# Fitting a minibinder to a HIT domain

How can a small helical protein cover hydrophobic side chains, satisfy nearby histidines and complement charged loops all at once? That is the problem posed by this site on a HIT domain-containing protein from the TACK group.

Target sequence: MLNETCPFCKIASGKAEGSIIYEDDTILAFMDLIPARVGHALVIPREHYENIYEIPEEVLAKVAIAVKRVSVALKKTFGMEGVKIIQLNGRTAGQVVFHIHFHVIPIVSSSGVEIGHFGRVKTRRSELDKTAQKIRENL

Starting minibinder, 67 residues: GEEEEINEEALEEMLEIMEKIYEEAGSGADKFDIYFVIYQVVSDSGKYSEDEIDAAMDVVIEIIENN

Predicted starting complex, target first:
Amino acid sequence: MLNETCPFCKIASGKAEGSIIYEDDTILAFMDLIPARVGHALVIPREHYENIYEIPEEVLAKVAIAVKRVSVALKKTFGMEGVKIIQLNGRTAGQVVFHIHFHVIPIVSSSGVEIGHFGRVKTRRSELDKTAQKIRENL
Amino acid sequence: GEEEEINEEALEEMLEIMEKIYEEAGSGADKFDIYFVIYQVVSDSGKYSEDEIDAAMDVVIEIIENN
Repeated sequence: MLNETCPFCKIASGKAEGSIIYEDDTILAFMDLIPARVGHALVIPREHYENIYEIPEEVLAKVAIAVKRVSVALKKTFGMEGVKIIQLNGRTAGQVVFHIHFHVIPIVSSSGVEIGHFGRVKTRRSELDKTAQKIRENL
Repeated sequence: GEEEEINEEALEEMLEIMEKIYEEAGSGADKFDIYFVIYQVVSDSGKYSEDEIDAAMDVVIEIIENN
């Protein structure tokens, strides 16, 4: 069930714009609006589950496969040497959006990205749409 | 212009959202999620141009990254 106040549910329902990488009945993958790196993606279940404790195992397995497929597509698109995958559960772990999500962040150079250190990649909706298209072409 | 005037209303809205998130989640709140939420909520209002939102967001990011 979608939650109208949830930012990710808004994208899943079309009430907010998203730069879609992949979608089916269960999974949605889209570009982060404020990317930490070029290609920074989010992978979520379409249905609203808050965290790893609430999401059904069958759905979590599909999300995990989608995370892999998006990661492989990112590698093909950007030639990255590594990828950071971040998923947080609960306020004490730093979760802010209570719709379970996986950040998938390409690391193109040997310079690391610290989780607590943010370097914004300035972008436009139109560029996010183009990036999403490139990633889709490599799924 | 090059150094465009910050839309004060947009910035105030962003700072209010930021403060509310930190009040609820504390200093350990994930910055990637914070920035996403702030941007989407203000953008969804339809009140500001993309340039106005980007400029205000840069100020918010600077504030958070320097705390």

All structures and binding outcomes here are computed predictions, and none comes from an experiment. Each candidate is compared with the template, the best design so far, and its mutations are carried forward only when it replaces that template. Mutations always refer to the binder.

## 1. D30E/F32Y

Problem: What happens when D30E lengthens a loop acid and F32Y adds a hydroxyl in helix 2?

Solution: Predicted affinity falls. E30 keeps its backbone hydrogen bond to target G94, and Y32 meets the same neighbours as before, including target A36, I86 and H103. Burying a hydroxyl may be costly, but the contacts offer no clear explanation.

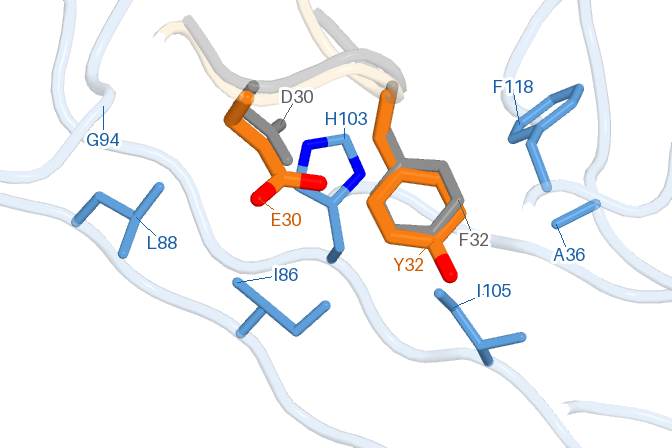
D30E/F32Y, with old side chains gray, new ones orange, and target residues including I86, L88, G94 and H103 blue. Dashes in these pictures mark polar contacts in a single prediction; the text goes by what most predictions agree on, which may be fewer bonds.

## 2. D51V

Problem: How does D51V, trading an acid for a branched hydrocarbon in helix 3, fare?

Solution: It is predicted to diminish binding. D51 forms a salt bridge with target R124, whereas valine only grazes that arginine. Losing the charge pair is the likely cost.

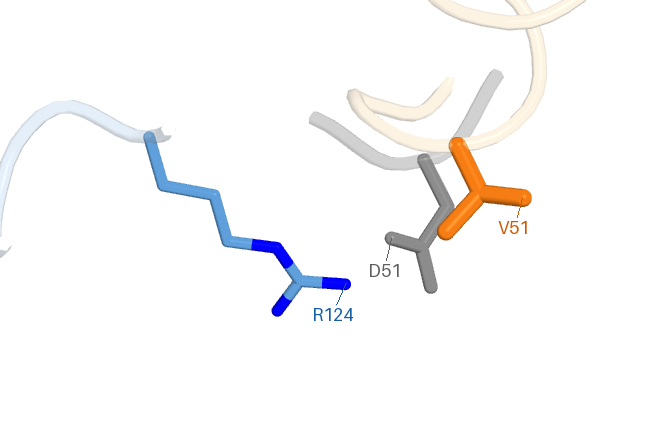
D51V beside target R124.

## 3. F36S/D58F

Problem: F36S removes a ring from helix 2, and D58F adds one to helix 3. What follows?

Solution: A large predicted loss, with no reliable bound structure. In the template, F36 nestles among target F8, I11, F30, L33 and L42, while D58 pairs with target R120 and K122. Serine cannot fill that space and phenylalanine carries no charge, so either could be responsible.

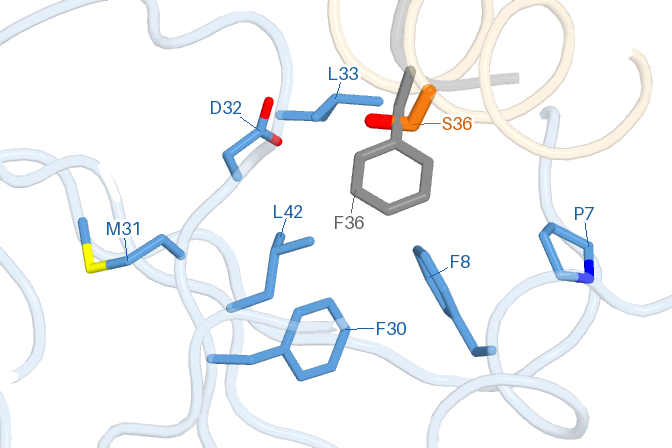
F36S among target F8, F30, L33 and L42.

## 4. A29L/I61K

Problem: What comes of enlarging a loop residue with A29L while charging helix 3 with I61K?

Solution: Predicted affinity falls sharply, and the binder's placement becomes uncertain. Leucine may crowd target G94 and V96, which A29 only brushes. Lysine may be repelled by target R120, against which I61 rests.

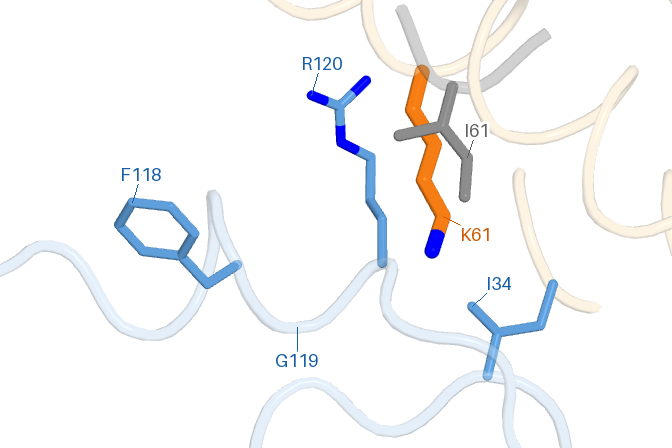
I61K near target I34, F118 and R120.

## 5. D30L

Problem: Suppose D30L makes a loop position hydrophobic. Which way does the prediction move?

Solution: The mutation is predicted to boost binding, and this candidate becomes the template. Like aspartate, L30 lies against target L88 and makes a backbone hydrogen bond with target G94. A nonpolar side chain probably suits that leucine neighbour better than an acid, which is costly to withdraw from water.

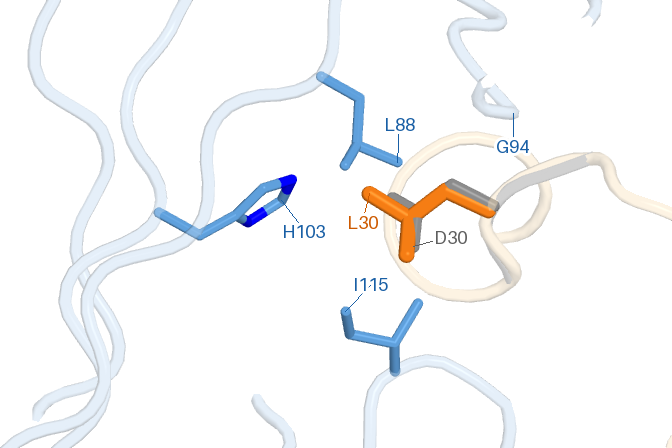
D30L with target L88, G94, H103 and I115.

## 6. K31F

Problem: What does K31F, placing an aromatic ring early in helix 2, do?

Solution: The predicted effect is strongly negative, and no dependable arrangement emerges. K31 donates a hydrogen bond to the backbone of target G116. Phenylalanine has no side-chain donor, which may account for the loss.

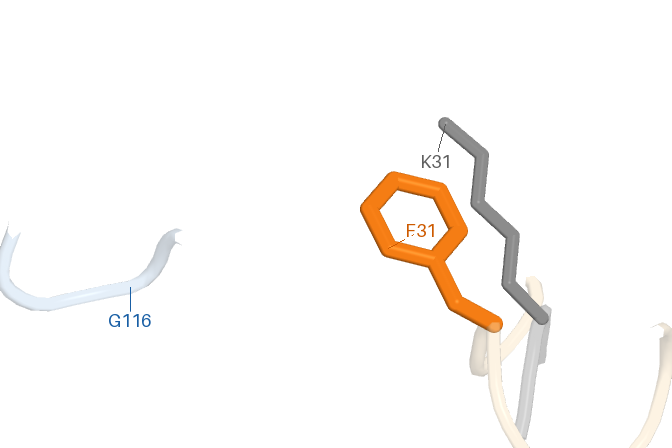
K31F beside target G116.

## 7. D33E/V37Y

Problem: How does helix 2 respond to two larger side chains, D33E/V37Y?

Solution: Predicted binding drops steeply, leaving the complex unresolved. D33 hydrogen-bonds to target H101 and H103, and V37 lightly touches target P7 and V97. An extra methylene could misalign the acid, or tyrosine could be too bulky; the pair does not separate these possibilities.

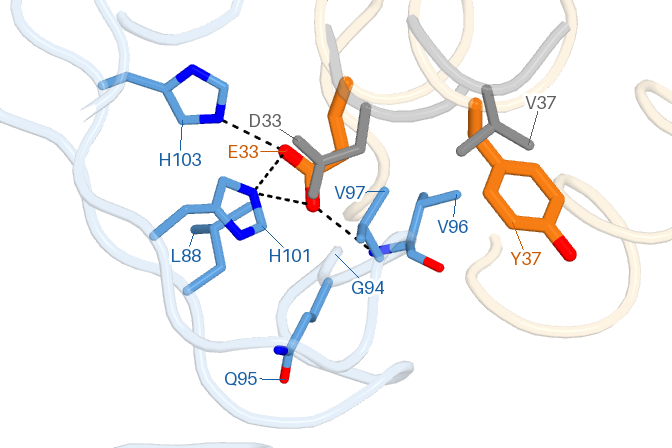
D33E/V37Y near target V96, V97, H101 and H103.

## 8. Y35G/D58F

Problem: What if Y35G strips a side chain from helix 2 while D58F alters helix 3?

Solution: The result is a large predicted loss. Glycine gives up most of tyrosine's contact with target I34 and may destabilize the helix. F58 lies along target K122, T123 and R124, but the salt bridges to target R120 and K122 are gone.

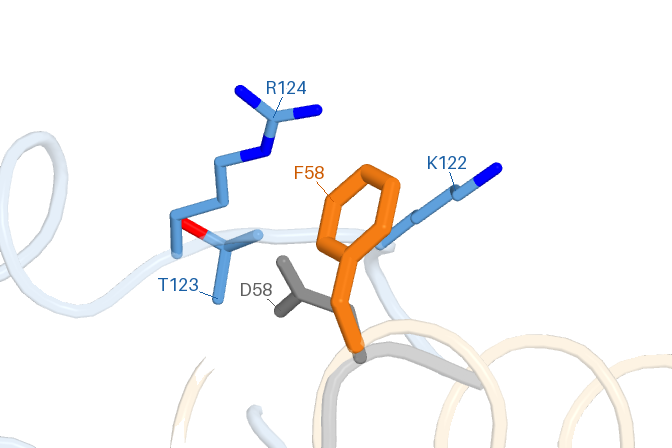
D58F near target K122, T123 and R124, with the old binder laid onto the new pose.

## 9. D33A/D51Q

Problem: D33A/D51Q neutralizes acids in helices 2 and 3. What is the effect?

Solution: Predicted affinity plunges, with no trustworthy placement of the binder. Alanine cannot hydrogen-bond to target H101 and H103 through its side chain, and glutamine cannot form a salt bridge with target R124. Both changes may contribute.

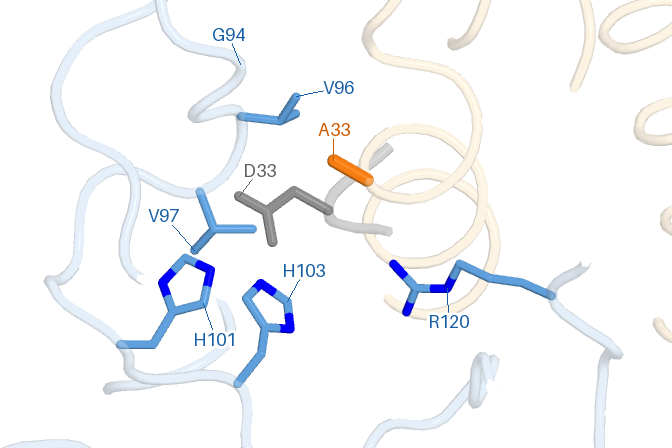
D33A with target V96, V97, H101 and H103.

## 10. V37R

Problem: How does a long, positive side chain in helix 2, V37R, fare?

Solution: It is predicted to diminish binding greatly, and the bound geometry is uncertain. Valine only skims target P7 and V97. Together with the tyrosine candidate, this suggests that a lightly contacting position can still have little spare room.

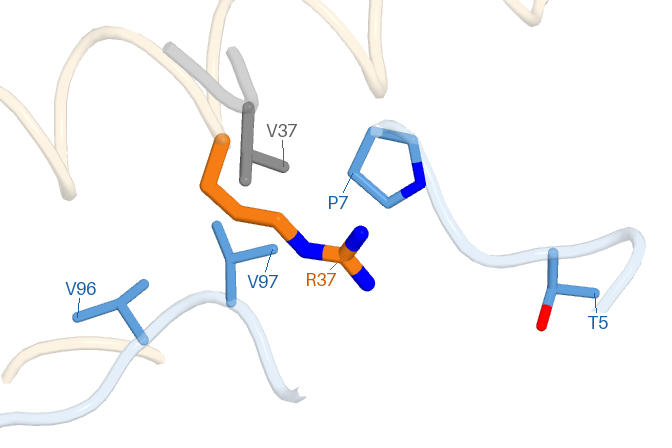
V37R near target T5, P7, V96 and V97.

## 11. K31R/M57Q

Problem: K31R preserves charge in helix 2, and M57Q roughly preserves size in helix 3. What results?

Solution: The predicted effect is strongly negative. Arginine fails to keep lysine's hydrogen bond to target G116, while glutamine retains only a glancing contact with target I34. The binder's loop also trades its backbone bond with target G94 for one with target R91, suggesting a shifted fit.

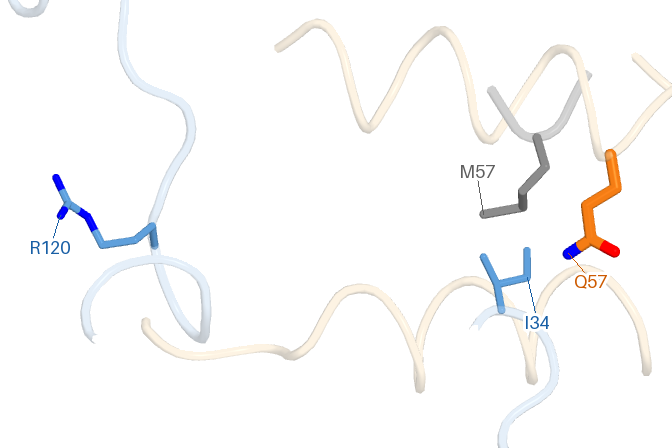
M57Q beside target I34 and R120.

## 12. A25E/Q40E

Problem: What follows from adding acids to helices 1 and 2 with A25E/Q40E?

Solution: Predicted affinity falls a long way. E25 gains a salt bridge with target R91, but E40 loses glutamine's hydrogen bond to the backbone of target P7 and its contact with target L33. A carboxylate cannot donate to a carbonyl, which may outweigh the new charge pair.

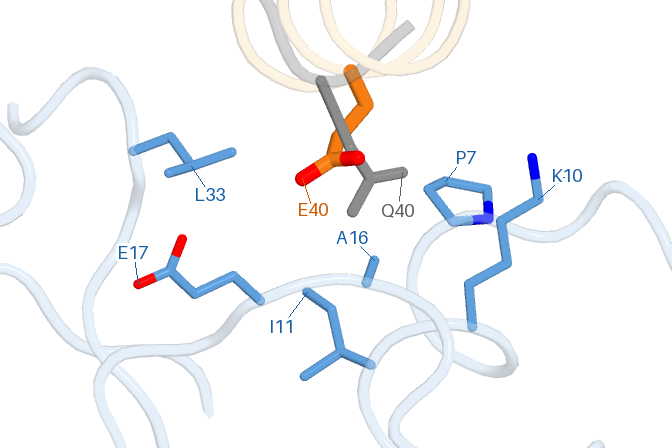
Q40E among target P7, K10, E17 and L33.

## 13. Y39M

Problem: Y39M exchanges a ring in helix 2 for a flexible chain. Does it matter?

Solution: Yes, there is a predicted loss. Methionine still meets target L33 and I34, so its contacts alone do not explain the result. A rigid ring may cover them more effectively.

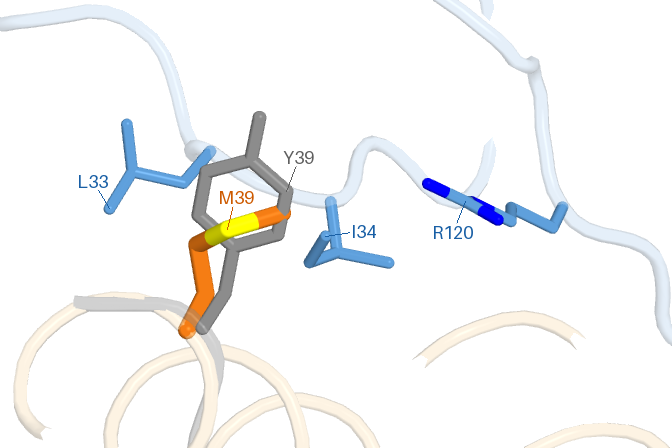
Y39M with target L33, I34 and R120.

## 14. M57S

Problem: What happens when M57S shortens a side chain in helix 3?

Solution: Predicted binding diminishes. Methionine's faint contacts with target I34 and R120 vanish, and binder D33 loses its packing against target V96 and V97. The loop's backbone bonds switch as in the M57Q candidate, so methionine may help seat the binder.

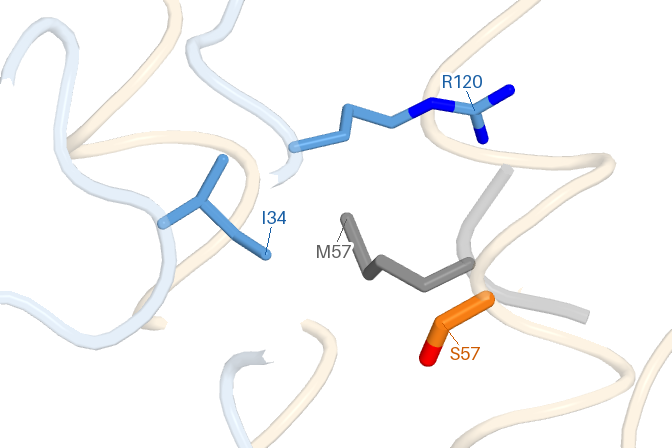
M57S near target I34 and R120.

## 15. D44E/D54N

Problem: D44E lengthens an acid in helix 2, and D54N neutralizes one in helix 3. What is the balance?

Solution: Predicted affinity rises, and both mutations enter the template. E44 forms a salt bridge with target K10, which aspartate scarcely reaches. N54 exchanges salt bridges with target R120 and K122 for hydrogen bonds to target R120 and the T123 backbone. Either longer reach or the amide's ability to donate could explain the gain.

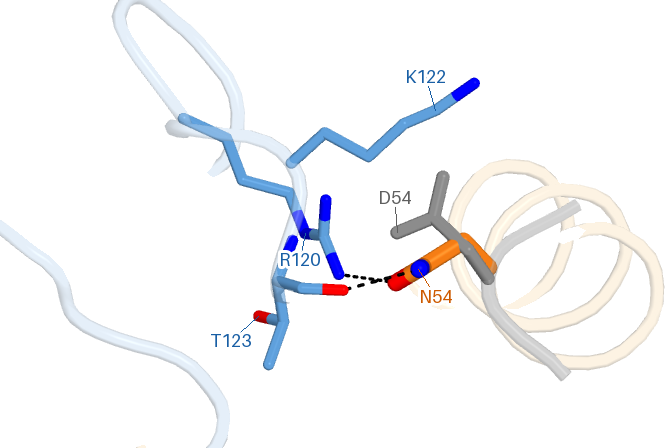
D54N beside target R120, K122 and T123.

## 16. L30F/S43E

Problem: How does a loop aromatic, L30F, fare alongside a helix 2 acid, S43E?

Solution: The predicted effect is positive, so both are carried forward. Binder F30 keeps leucine's contacts and also reaches target I86 and H103, probably filling the space better. Serine has no stable partner, whereas E43 pairs with target R125, despite lying near the negative target E17. Neither mutation can be credited alone.

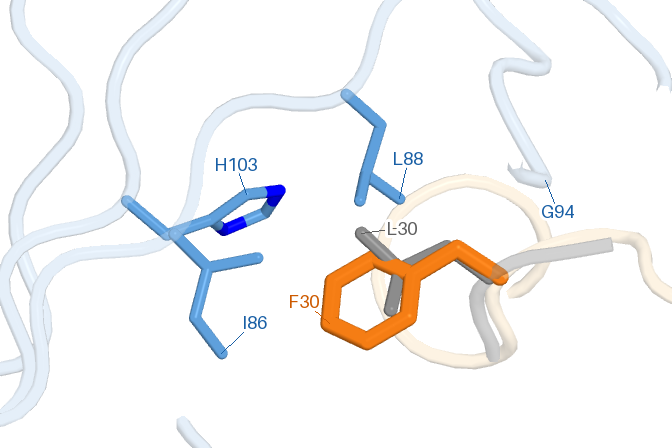
L30F among target I86, L88, G94 and H103.

## 17. F36Y/N54D

Problem: What if F36Y adds a hydroxyl in helix 2 and N54D restores an acid in helix 3?

Solution: A large predicted loss follows. Y36 keeps the same, mostly hydrophobic neighbours, where a hydroxyl may be poorly satisfied. D54 regains its salt bridges with target R120 and K122 but loses the hydrogen bond to the backbone of target T123. Either could be costly.

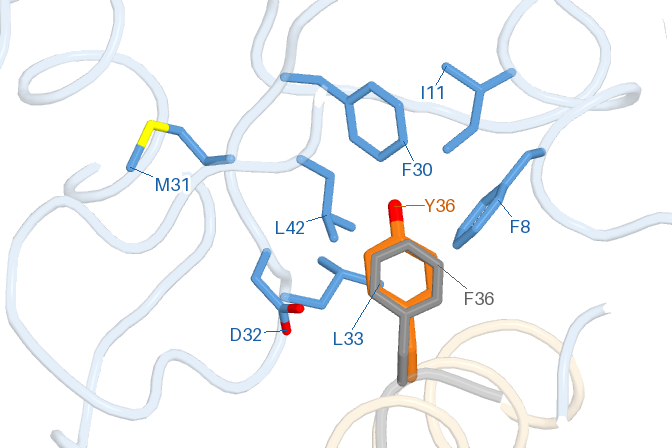
F36Y among target F8, I11, F30, L33 and L42.

## 18. K31H/E65S

Problem: K31H/E65S shortens polar side chains in helices 2 and 3. What changes?

Solution: The pair is predicted to diminish binding severely. In this template, K31 hydrogen-bonds to the backbone of target I115, and E65 to target H117. Neither replacement holds a lasting contact, probably for lack of reach.

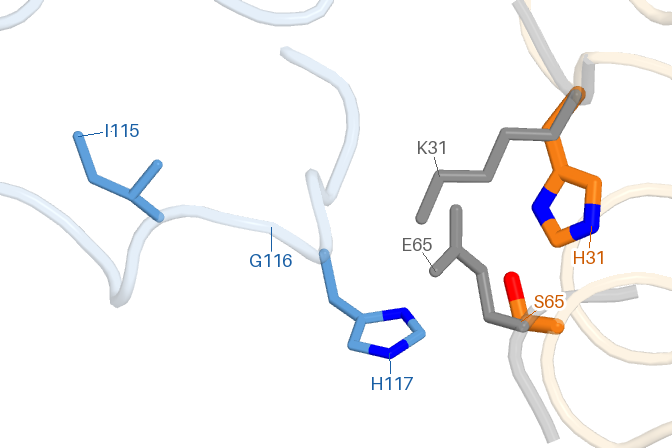
K31H/E65S near target I115, G116 and H117.

## 19. F30S/F36G

Problem: What comes of removing rings from the loop and helix 2 with F30S/F36G?

Solution: Predicted affinity falls steeply. S30 retains the backbone bond to target G94 but loses target I86, L88 and H103. G36 vacates the pocket around target F8, I11 and L42. Lost hydrophobic burial is the likely cause.

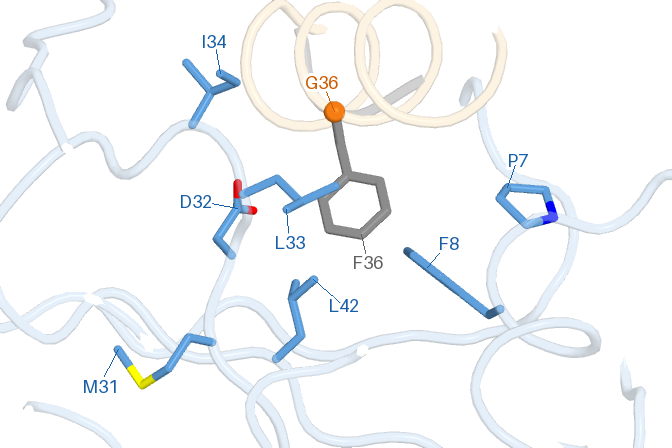
F36G with target F8, L33, I34 and L42.

## What the target wants

The best design is candidate 16, which differs from the start by D30F/S43E/D44E/D54N. Its predicted gain over the start is large, and its interface is modelled with confidence.

Final sequence: GEEEEINEEALEEMLEIMEKIYEEAGSGAFKFDIYFVIYQVVEESGKYSEDEINAAMDVVIEIIENN

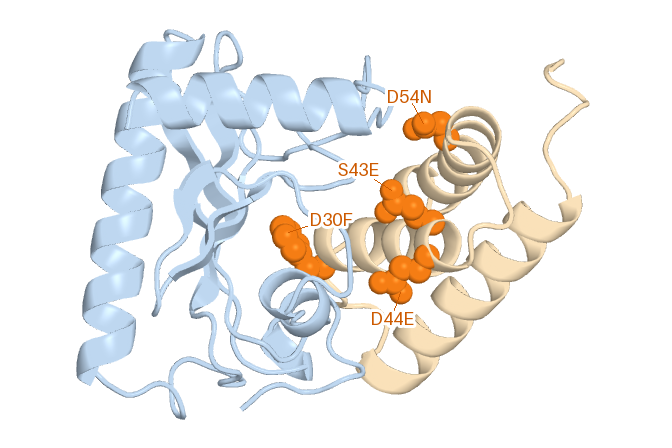
The final complex, with the target pale blue, the binder pale orange and side chains that differ from the start as orange spheres.

The predictions favor a hydrophobic centre: binder F36 in the pocket around target F8, I11 and L42, and a large nonpolar residue at binder position 30 against target L88. They also support keeping the binder's F32, Y35 and Y39 rings, a compact V37, and nonpolar M57 and I61.

The favored polar groups have the right length and donor or acceptor character. Binder D33 engages target H101 and H103, while binder K31, Q40 and N54 hydrogen-bond to the target's backbone. Acids at binder positions 43, 44, 51 and 58 meet the target's lysines and arginines.

The predictions argue against shrinking the central rings or adding hydroxyls to them, enlarging position 37, and removing donors that face the target's backbone. Many of these preferences are inferred from paired mutations, so their individual weights remain uncertain.